# Interface edits in a nanobody designed against a Tenacibaculum maritimum transposase

The nanobody covers a surface of the Tenacibaculum maritimum transposase made of an N-terminal strand and neighbouring helices, where hydrophobic side chains lie among acidic ones. All structures and outcomes described here are computed predictions, and no binding has been measured.

Target sequence, possibly a single domain: MTAKKYDNDFKVMLVELLKSGIKAKSLSEEYGVNDGVIRRWKREYEAKSGDFSKKRELSVEAQE

Starting nanobody: EVQLVESGGGVVQPGGSLRLSCAASGFISSIKGVYWYRQAAGIERELIASILQAGSTHYVDSVKGRFTISRDNSENTMYLQMNSLRAEDTGLYYCASAVRYIDSGVRINSLYWGQGTLVTVSS

Modelled complex:
């Protein structure tokens, strides 16, 4: 099973696209990220008040 | 790797037009989508226009109807046509690209950035 990694800028970009009106399912099909995951990232971004984008030390690699 | 270089910024009057370019080089086959962001002084960078891999385009309300994103596949170049410019459009404009590749069995999704081009809209 192939591991997957996403950098913070990529996650923020998907959240921004979702907020601009693109449906999560469409983004899921385009980028190969489960639409539930994209919706979770949006919730996380909003709960952190954009903290997601402030942590450059949160690199492209989560400890996986 | 992928490199992005923006150009076309400058000084224009309100109501004027500019066309920004974003030239991509390097591992171009890994590019999945291309985006324009802008950053006004004292504000976080904001996504304003996108063109997805399938070719659909999307815009934020503040630029919709005035800005057009397009892509020239033969030159690996993306464009942002900006019409009816306003003072509030002043800022640094960045192109960005979603890139997907496999590294040591890991599928990586990253956002790559250009260095920015300055657009000033003033009387």
């Amino acid at each position: 099973m192939t591991a997957k990694k996403y950098d913070n800028d990529f996650k923020v970009m998907l959240v921004e696209l979702l907020k601009s009106g693109i449906k999560a399912k469409s983004l899921s099909e385009e980028y190969g990220v489960n639409d539930g995951v994209i919706r979770r990232w949006k919730r996380e971004y909003e709960a952190k008040s954009g903290d997601f984008s402030k942590k450059r030390e949160l690199s492209v690699e989560a400890q996986e | 790797e992928v490199q992005l270089v923006e150009s076309g910024g400058g000084v224009v009057q309100p109501g004027g037009s500019l066309r920004l370019s974003c030239a991509a080089s390097g591992f171009i086959s890994s590019i999945k989508g291309v985006y324009w962001y802008r950053q006004a002084a004292g504000i976080e960078r904001e996504l304003i226009a996108s063109i997805l891999q399938a070719g659909s385009t999307h815009y934020v309300d503040s630029v919709k109807g005035r800005f057009t994103i397009s892509r020239d596949n033969s030159e690996n170049t993306m464009y942002l046509q900006m019409n009816s410019l306003r003072a509030e459009d002043t800022g640094l404009y960045y192109c960005a690209s979603a890139v997907r590749y496999i590294d040591s069995g890991v599928r990586i999704n990253s956002l790559y950035w250009g260095q920015g081009t300055l657009v000033t809209v003033s009387s």

Numbering is sequential along each chain, and residues belong to the nanobody unless labelled as the target's. In the starting model, CDR3 pairs with the backbone of target Ala3, Lys5 and Asp7. CDR1 and CDR2 meet the helices around target Met13, Glu30 and Tyr31, while the framework reaches target Asp9, Glu16 and Leu17. Each design is made from the running best and compared with it.

## 1. p.Gly33Ile

The CDR1 edit p.Gly33Ile is predicted to be damaging. Gly33 only grazes target Tyr31, and with isoleucine the nanobody cannot be placed reliably. There may be too little room for a branched side chain.

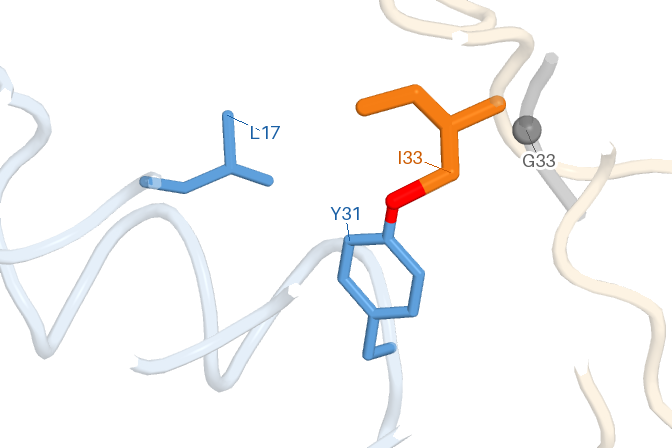
The p.Gly33Ile site, with the old residue in gray, the new in orange, and target Leu17 and Tyr31 in blue. Dashes in these pictures mark polar contacts in a single prediction; only those that persist from model to model count as bonds in the text.

## 2. p.Ala54Lys

With p.Ala54Lys in CDR2, predicted affinity increases, and the design becomes the running best. Lysine keeps the backbone hydrogen bond to target Glu30 and adds packing against that residue, as does neighbouring Gln53. A long, positive side chain plausibly suits this acidic patch.

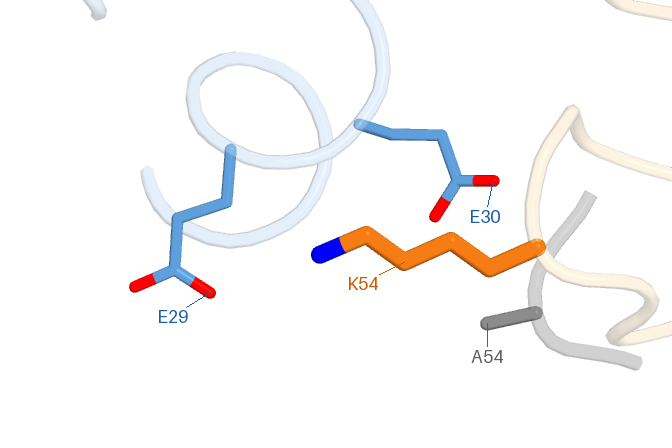
The p.Ala54Lys edit beside target Glu29 and Glu30.

## 3. p.Gly105Leu/p.Tyr112Phe

The CDR3 pair p.Gly105Leu/p.Tyr112Phe comes out behind in the prediction. Position 105 stays at the fringe of the target's N terminus, and neither aromatic residue at 112 makes a lasting contact. Elsewhere, Leu52 loses its packing with target Leu17, and Gln53 with target Glu30. Neither edit can be blamed individually.

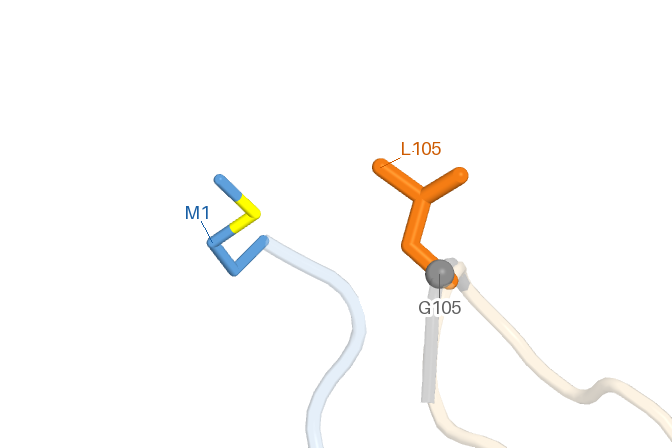
The p.Gly105Leu edit with target Met1.

## 4. p.Gln53Thr/p.Val106Gln

Predicted affinity decreases with p.Gln53Thr/p.Val106Gln, in CDR2 and CDR3. Thr53 adds a hydrogen bond to target Glu30, while Gln106 gains one to target Lys5 but gives up valine's contact with target Ala3. Among other shifts, Leu52 leaves target Leu17 and Tyr31. The new polar contacts apparently do not repay the lost packing.

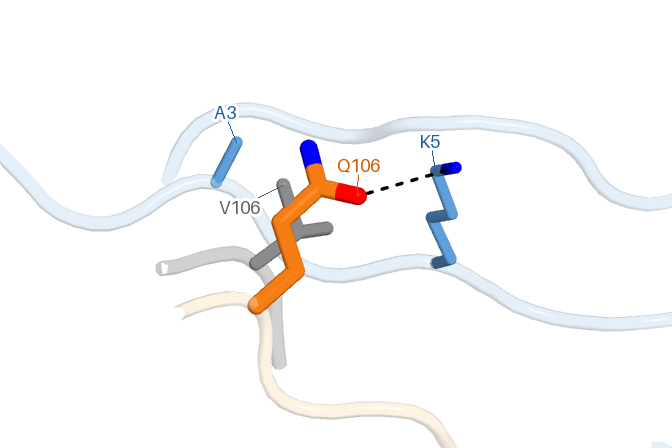
The p.Val106Gln edit with target Ala3 and Lys5.

## 5. p.Lys54Arg

The CDR2 edit p.Lys54Arg is predicted to be tolerated, leaving the design about level with the running best. Arginine makes the same backbone hydrogen bond and packing with target Glu30, suggesting that either long, basic residue serves. Lys54 is retained.

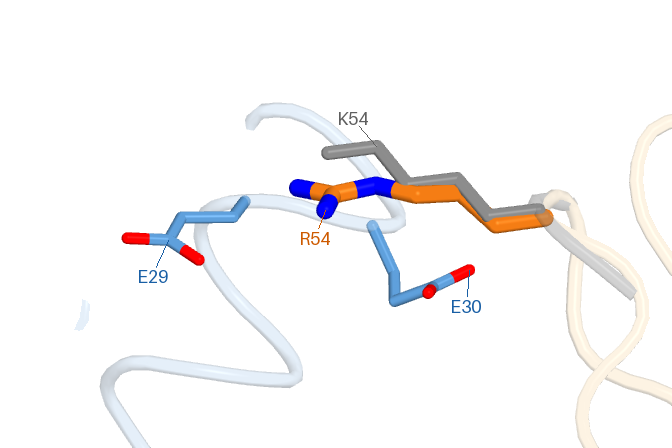
The p.Lys54Arg edit beside target Glu29 and Glu30.

## 6. p.Arg107Lys/p.Leu111Ile

In CDR3, p.Arg107Lys/p.Leu111Ile is predicted to be severely damaging. In the running best, Arg107 pairs with the target strand, while Leu111 makes a backbone hydrogen bond to target Asp7 and rests against target Asp9 and Met13. Both edits are conservative, yet no dependable complex emerges, and this design alone cannot separate their effects.

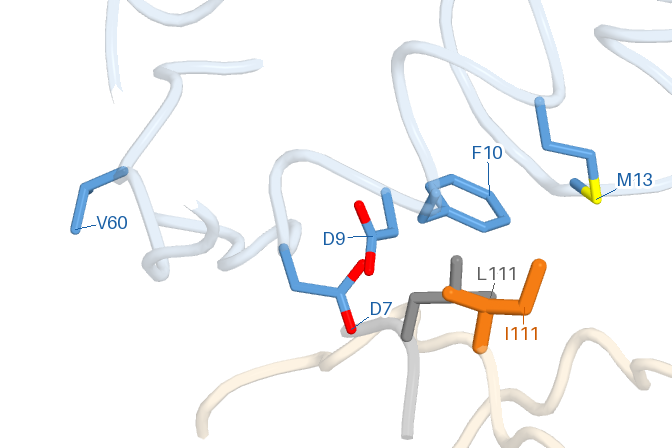
The p.Leu111Ile edit among target Asp7, Asp9, Phe10 and Met13.

## 7. p.Ser110Phe

The design carrying p.Ser110Phe in CDR3 comes out behind in the prediction. Serine lightly brushes target Asp7 and Phe10, whereas phenylalanine leaves the binding geometry uncertain. A large ring may crowd the adjacent strand pairing.

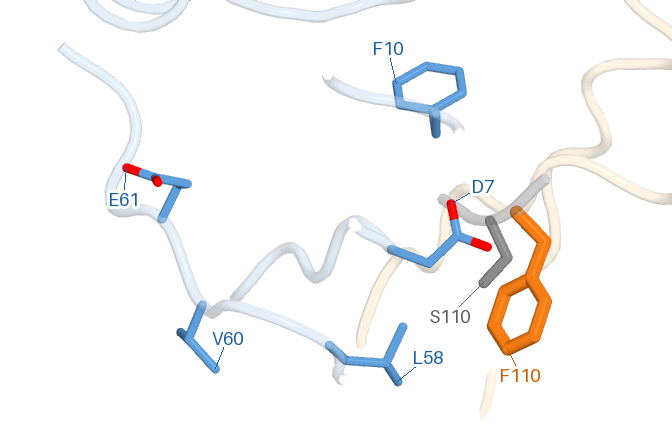
The p.Ser110Phe edit with target Asp7, Phe10, Leu58, Val60 and Glu61.

## 8. p.Leu111Ile

With p.Leu111Ile alone, predicted affinity decreases sharply. Leucine's fit against target Asp9 and Met13 gives way to a complex that cannot be modelled with confidence, so this edit suffices to account for design 6. Isoleucine branches closer to the backbone, which suggests that shape matters here beyond hydrophobicity.

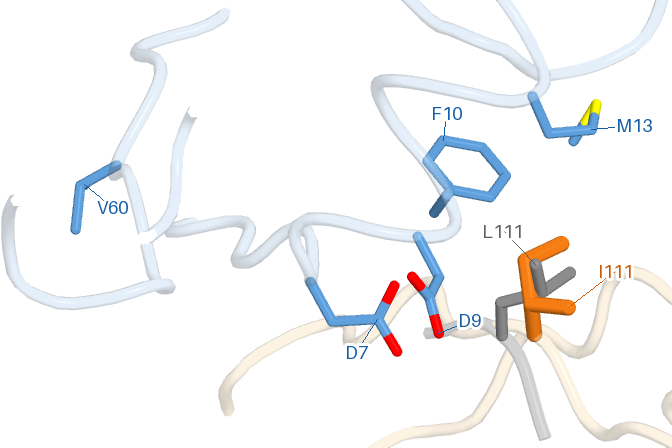
The single p.Leu111Ile edit among target Asp7, Asp9, Phe10 and Met13.

## 9. p.Val106Gln

On its own, p.Val106Gln comes out far behind in the prediction. Valine lies against target Ala3 and Lys5, and glutamine yields no reliable arrangement. A compact residue that favors strands probably supports the pairing better. The milder loss in design 4 suggests that Thr53 partly offsets this edit.

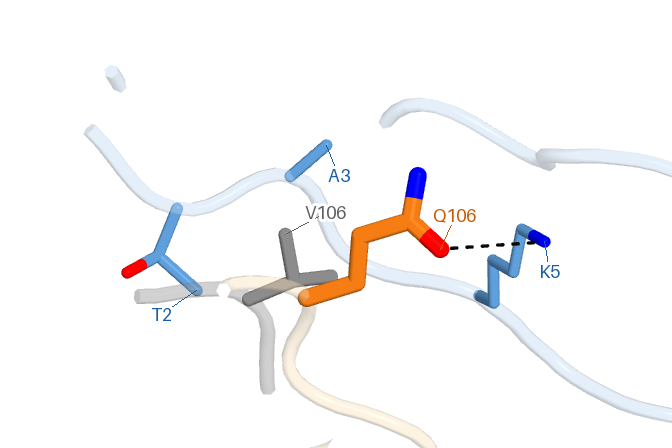
The p.Val106Gln edit with target Thr2, Ala3 and Lys5.

## 10. p.Ser50Leu

The CDR2 edit p.Ser50Leu is predicted to be damaging. Serine scarcely reaches target Leu17, while leucine packs against both target Leu17 and Ile22. However, Leu52 loses target Leu17, and Gln53 and Lys54 each lose a contact with target Glu30. The added bulk seems to displace its neighbours.

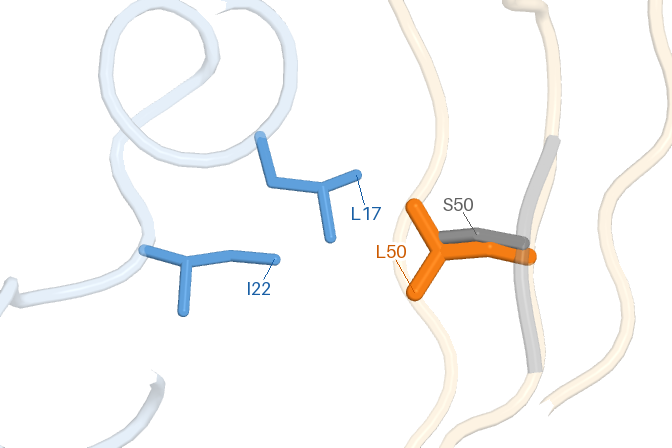
The p.Ser50Leu edit beside target Leu17 and Ile22.

## 11. p.Arg107Gly/p.Ile108Tyr

Predicted affinity decreases with the CDR3 pair p.Arg107Gly/p.Ile108Tyr. Glycine removes a positive charge near target Lys4, but also loses packing there and the backbone pairing with target Ala3. Tyrosine leans on target Lys5, which isoleucine only skims. A more flexible strand could explain the loss, although neither edit is isolated.

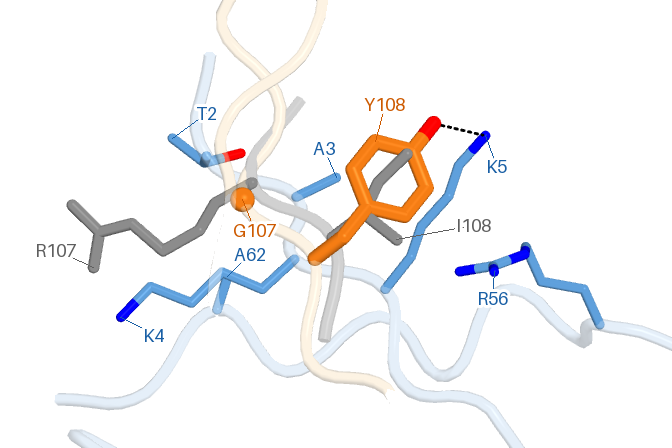
The p.Arg107Gly/p.Ile108Tyr edits along target Thr2, Ala3, Lys4 and Lys5.

## 12. p.Gly105Asp

The CDR3 edit p.Gly105Asp comes out behind in the prediction. A marginal contact with target Thr2 becomes an equally marginal one with target Ala3, and CDR2 loses packing against target Leu17 and Glu30. The local contacts do not explain this result.

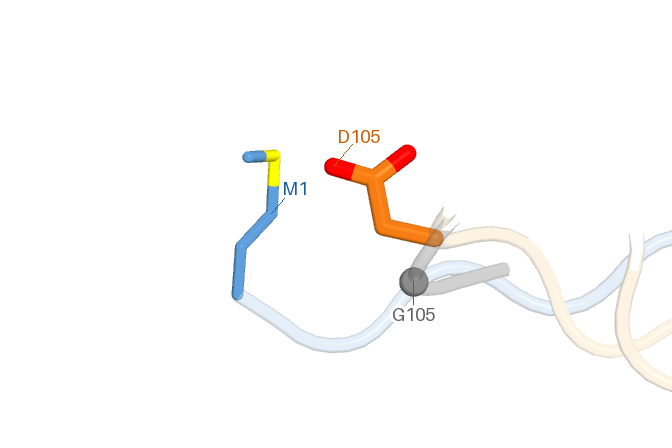
The p.Gly105Asp edit with target Met1.

## 13. p.Ile108Arg

In CDR3, p.Ile108Arg is predicted to be damaging. Isoleucine has little contact with the target, whereas arginine forms a salt bridge with target Asp7. It also approaches the like charge of target Arg56, and Leu111 loses its backbone hydrogen bond to target Asp7. These costs, with reduced CDR2 packing, may outweigh the bridge.

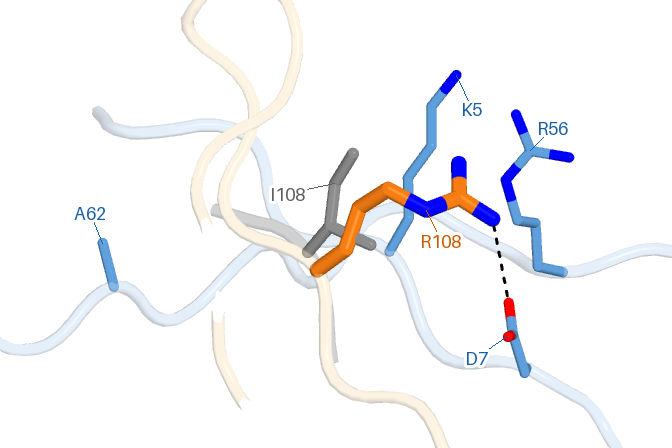
The p.Ile108Arg edit with target Lys5, Asp7 and Arg56.

## 14. p.His58Gly

With p.His58Gly in CDR2, predicted affinity decreases. Histidine rests against target Ile22, which glycine hardly reaches. CDR1 gains contacts, but Tyr37 loses its hydrogen bond to target Glu16 and Leu52 loses packing. The ring may help set the nanobody's orientation on the helices.

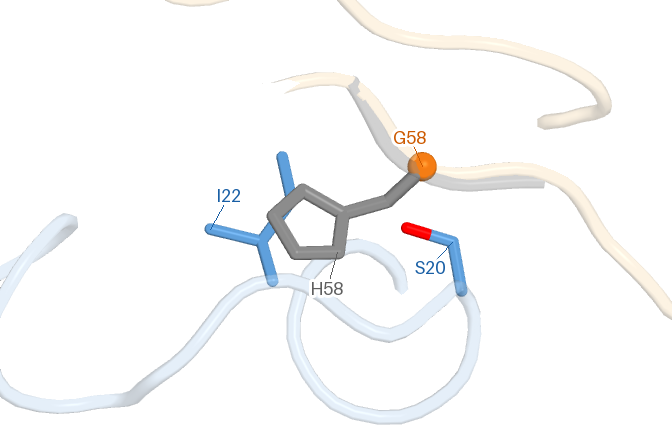
The p.His58Gly edit near target Ser20 and Ile22, with the previous nanobody superimposed on the new pose.

## 15. p.Arg107Glu

The CDR3 edit p.Arg107Glu is predicted to be advantageous and joins Lys54 in the running best. Glutamate keeps the backbone pairing with target Ala3 and Lys5 and the packing against target Lys4, without placing a positive charge beside that lysine. No salt bridge appears, so relief of repulsion is the likely benefit. Gly107 in design 11 also removes the charge, but preserves less of the pairing.

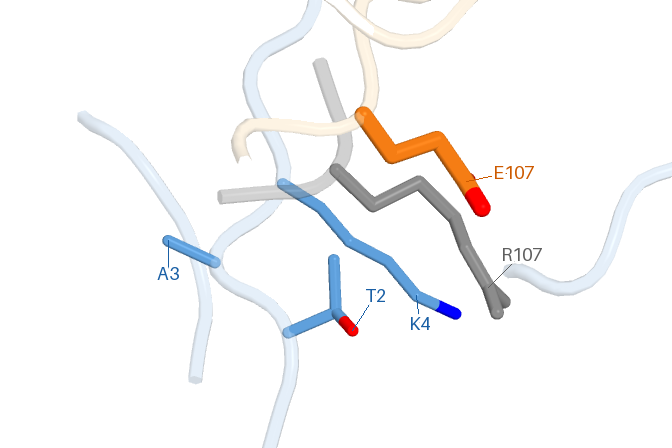
The p.Arg107Glu edit with target Thr2, Ala3 and Lys4.

## 16. p.Gln53Pro

The CDR2 edit p.Gln53Pro comes out ahead in the prediction and is carried forward. By this stage Gln53 has only a glancing contact with target Glu30, whereas proline sits against both target Glu30 and Tyr31. Its ring may supply close packing and a steadier loop, although Leu52 loses contact with target Ile22.

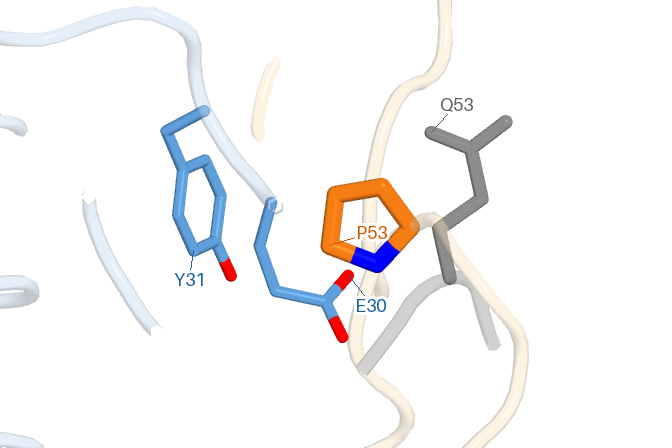
The p.Gln53Pro edit beside target Glu30 and Tyr31.

## 17. p.Lys32Ile/p.Leu52Gly

Predicted affinity increases with p.Lys32Ile/p.Leu52Gly, in CDR1 and CDR2, and both edits are kept. Position 32 exchanges a faint contact with target Tyr31 for one with target Phe10, and Gly52 gives up leucine's packing against target Leu17 and Glu30. Meanwhile, Tyr35 gains packing with target Tyr31, Lys54 hydrogen bonds to the backbone of target Glu29, and the Gly55 backbone bonds to target Glu30. Less bulk may let CDR2 settle closer, but the two edits are not tested separately.

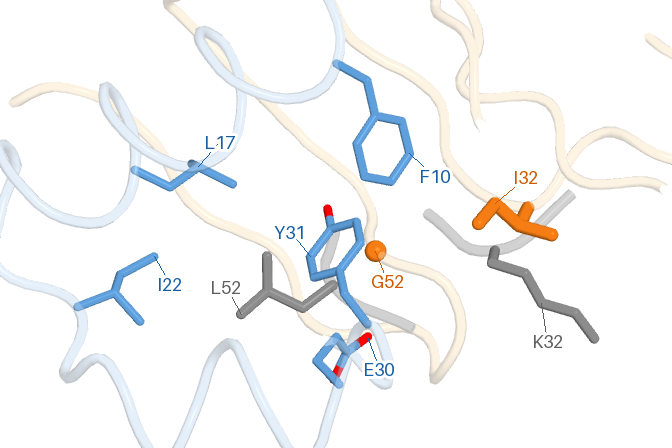
The p.Lys32Ile/p.Leu52Gly edits with target Phe10, Leu17, Ile22, Glu30 and Tyr31.

## The resulting design and the target's preferences

The overall best design carries p.Lys32Ile/p.Leu52Gly/p.Gln53Pro/p.Ala54Lys/p.Arg107Glu. It comes out far ahead of the start in the prediction, with a confidently modelled interface.

Final nanobody: EVQLVESGGGVVQPGGSLRLSCAASGFISSIIGVYWYRQAAGIERELIASIGPKGSTHYVDSVKGRFTISRDNSENTMYLQMNSLRAEDTGLYYCASAVRYIDSGVEINSLYWGQGTLVTVSS

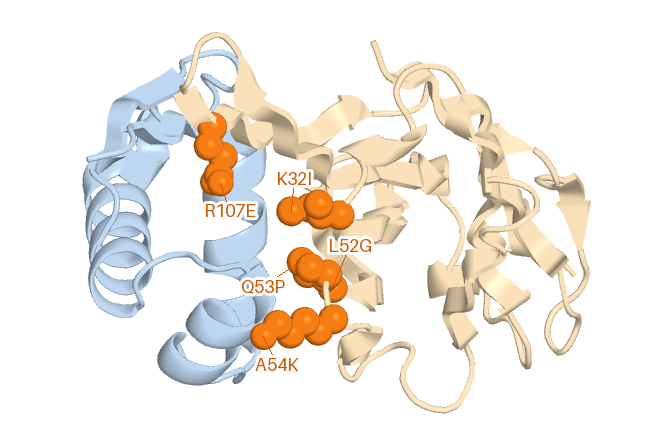
The final complex, with the target in pale blue, the nanobody in pale orange and side chains that differ from the start as orange spheres.

Along the target strand, the predictions favor backbone pairing through positions 107 and 109, a compact valine at 106, and glutamate over arginine at 107, beside target Lys4. They strongly prefer leucine to isoleucine at 111, against target Asp9 and Met13.

Around target Glu30 and Tyr31, they favor proline at 53 and a long, basic residue at 54, with Gly52 and Ile32 supported only as a pair. His58 is worth keeping against target Ser20 and Ile22. Tyr35, Leu47, Ala98, Arg100, Asn109 and Trp113 also carry the modelled interface, although no edit tests them.

The predictions disfavor the bulkier residues tried at 33, 50, 105 and 110, glutamine at 106, and arginine at 108. On this surface, an added contact tends not to help when it comes at the expense of the strand pairing or of CDR2's hold on target Glu30.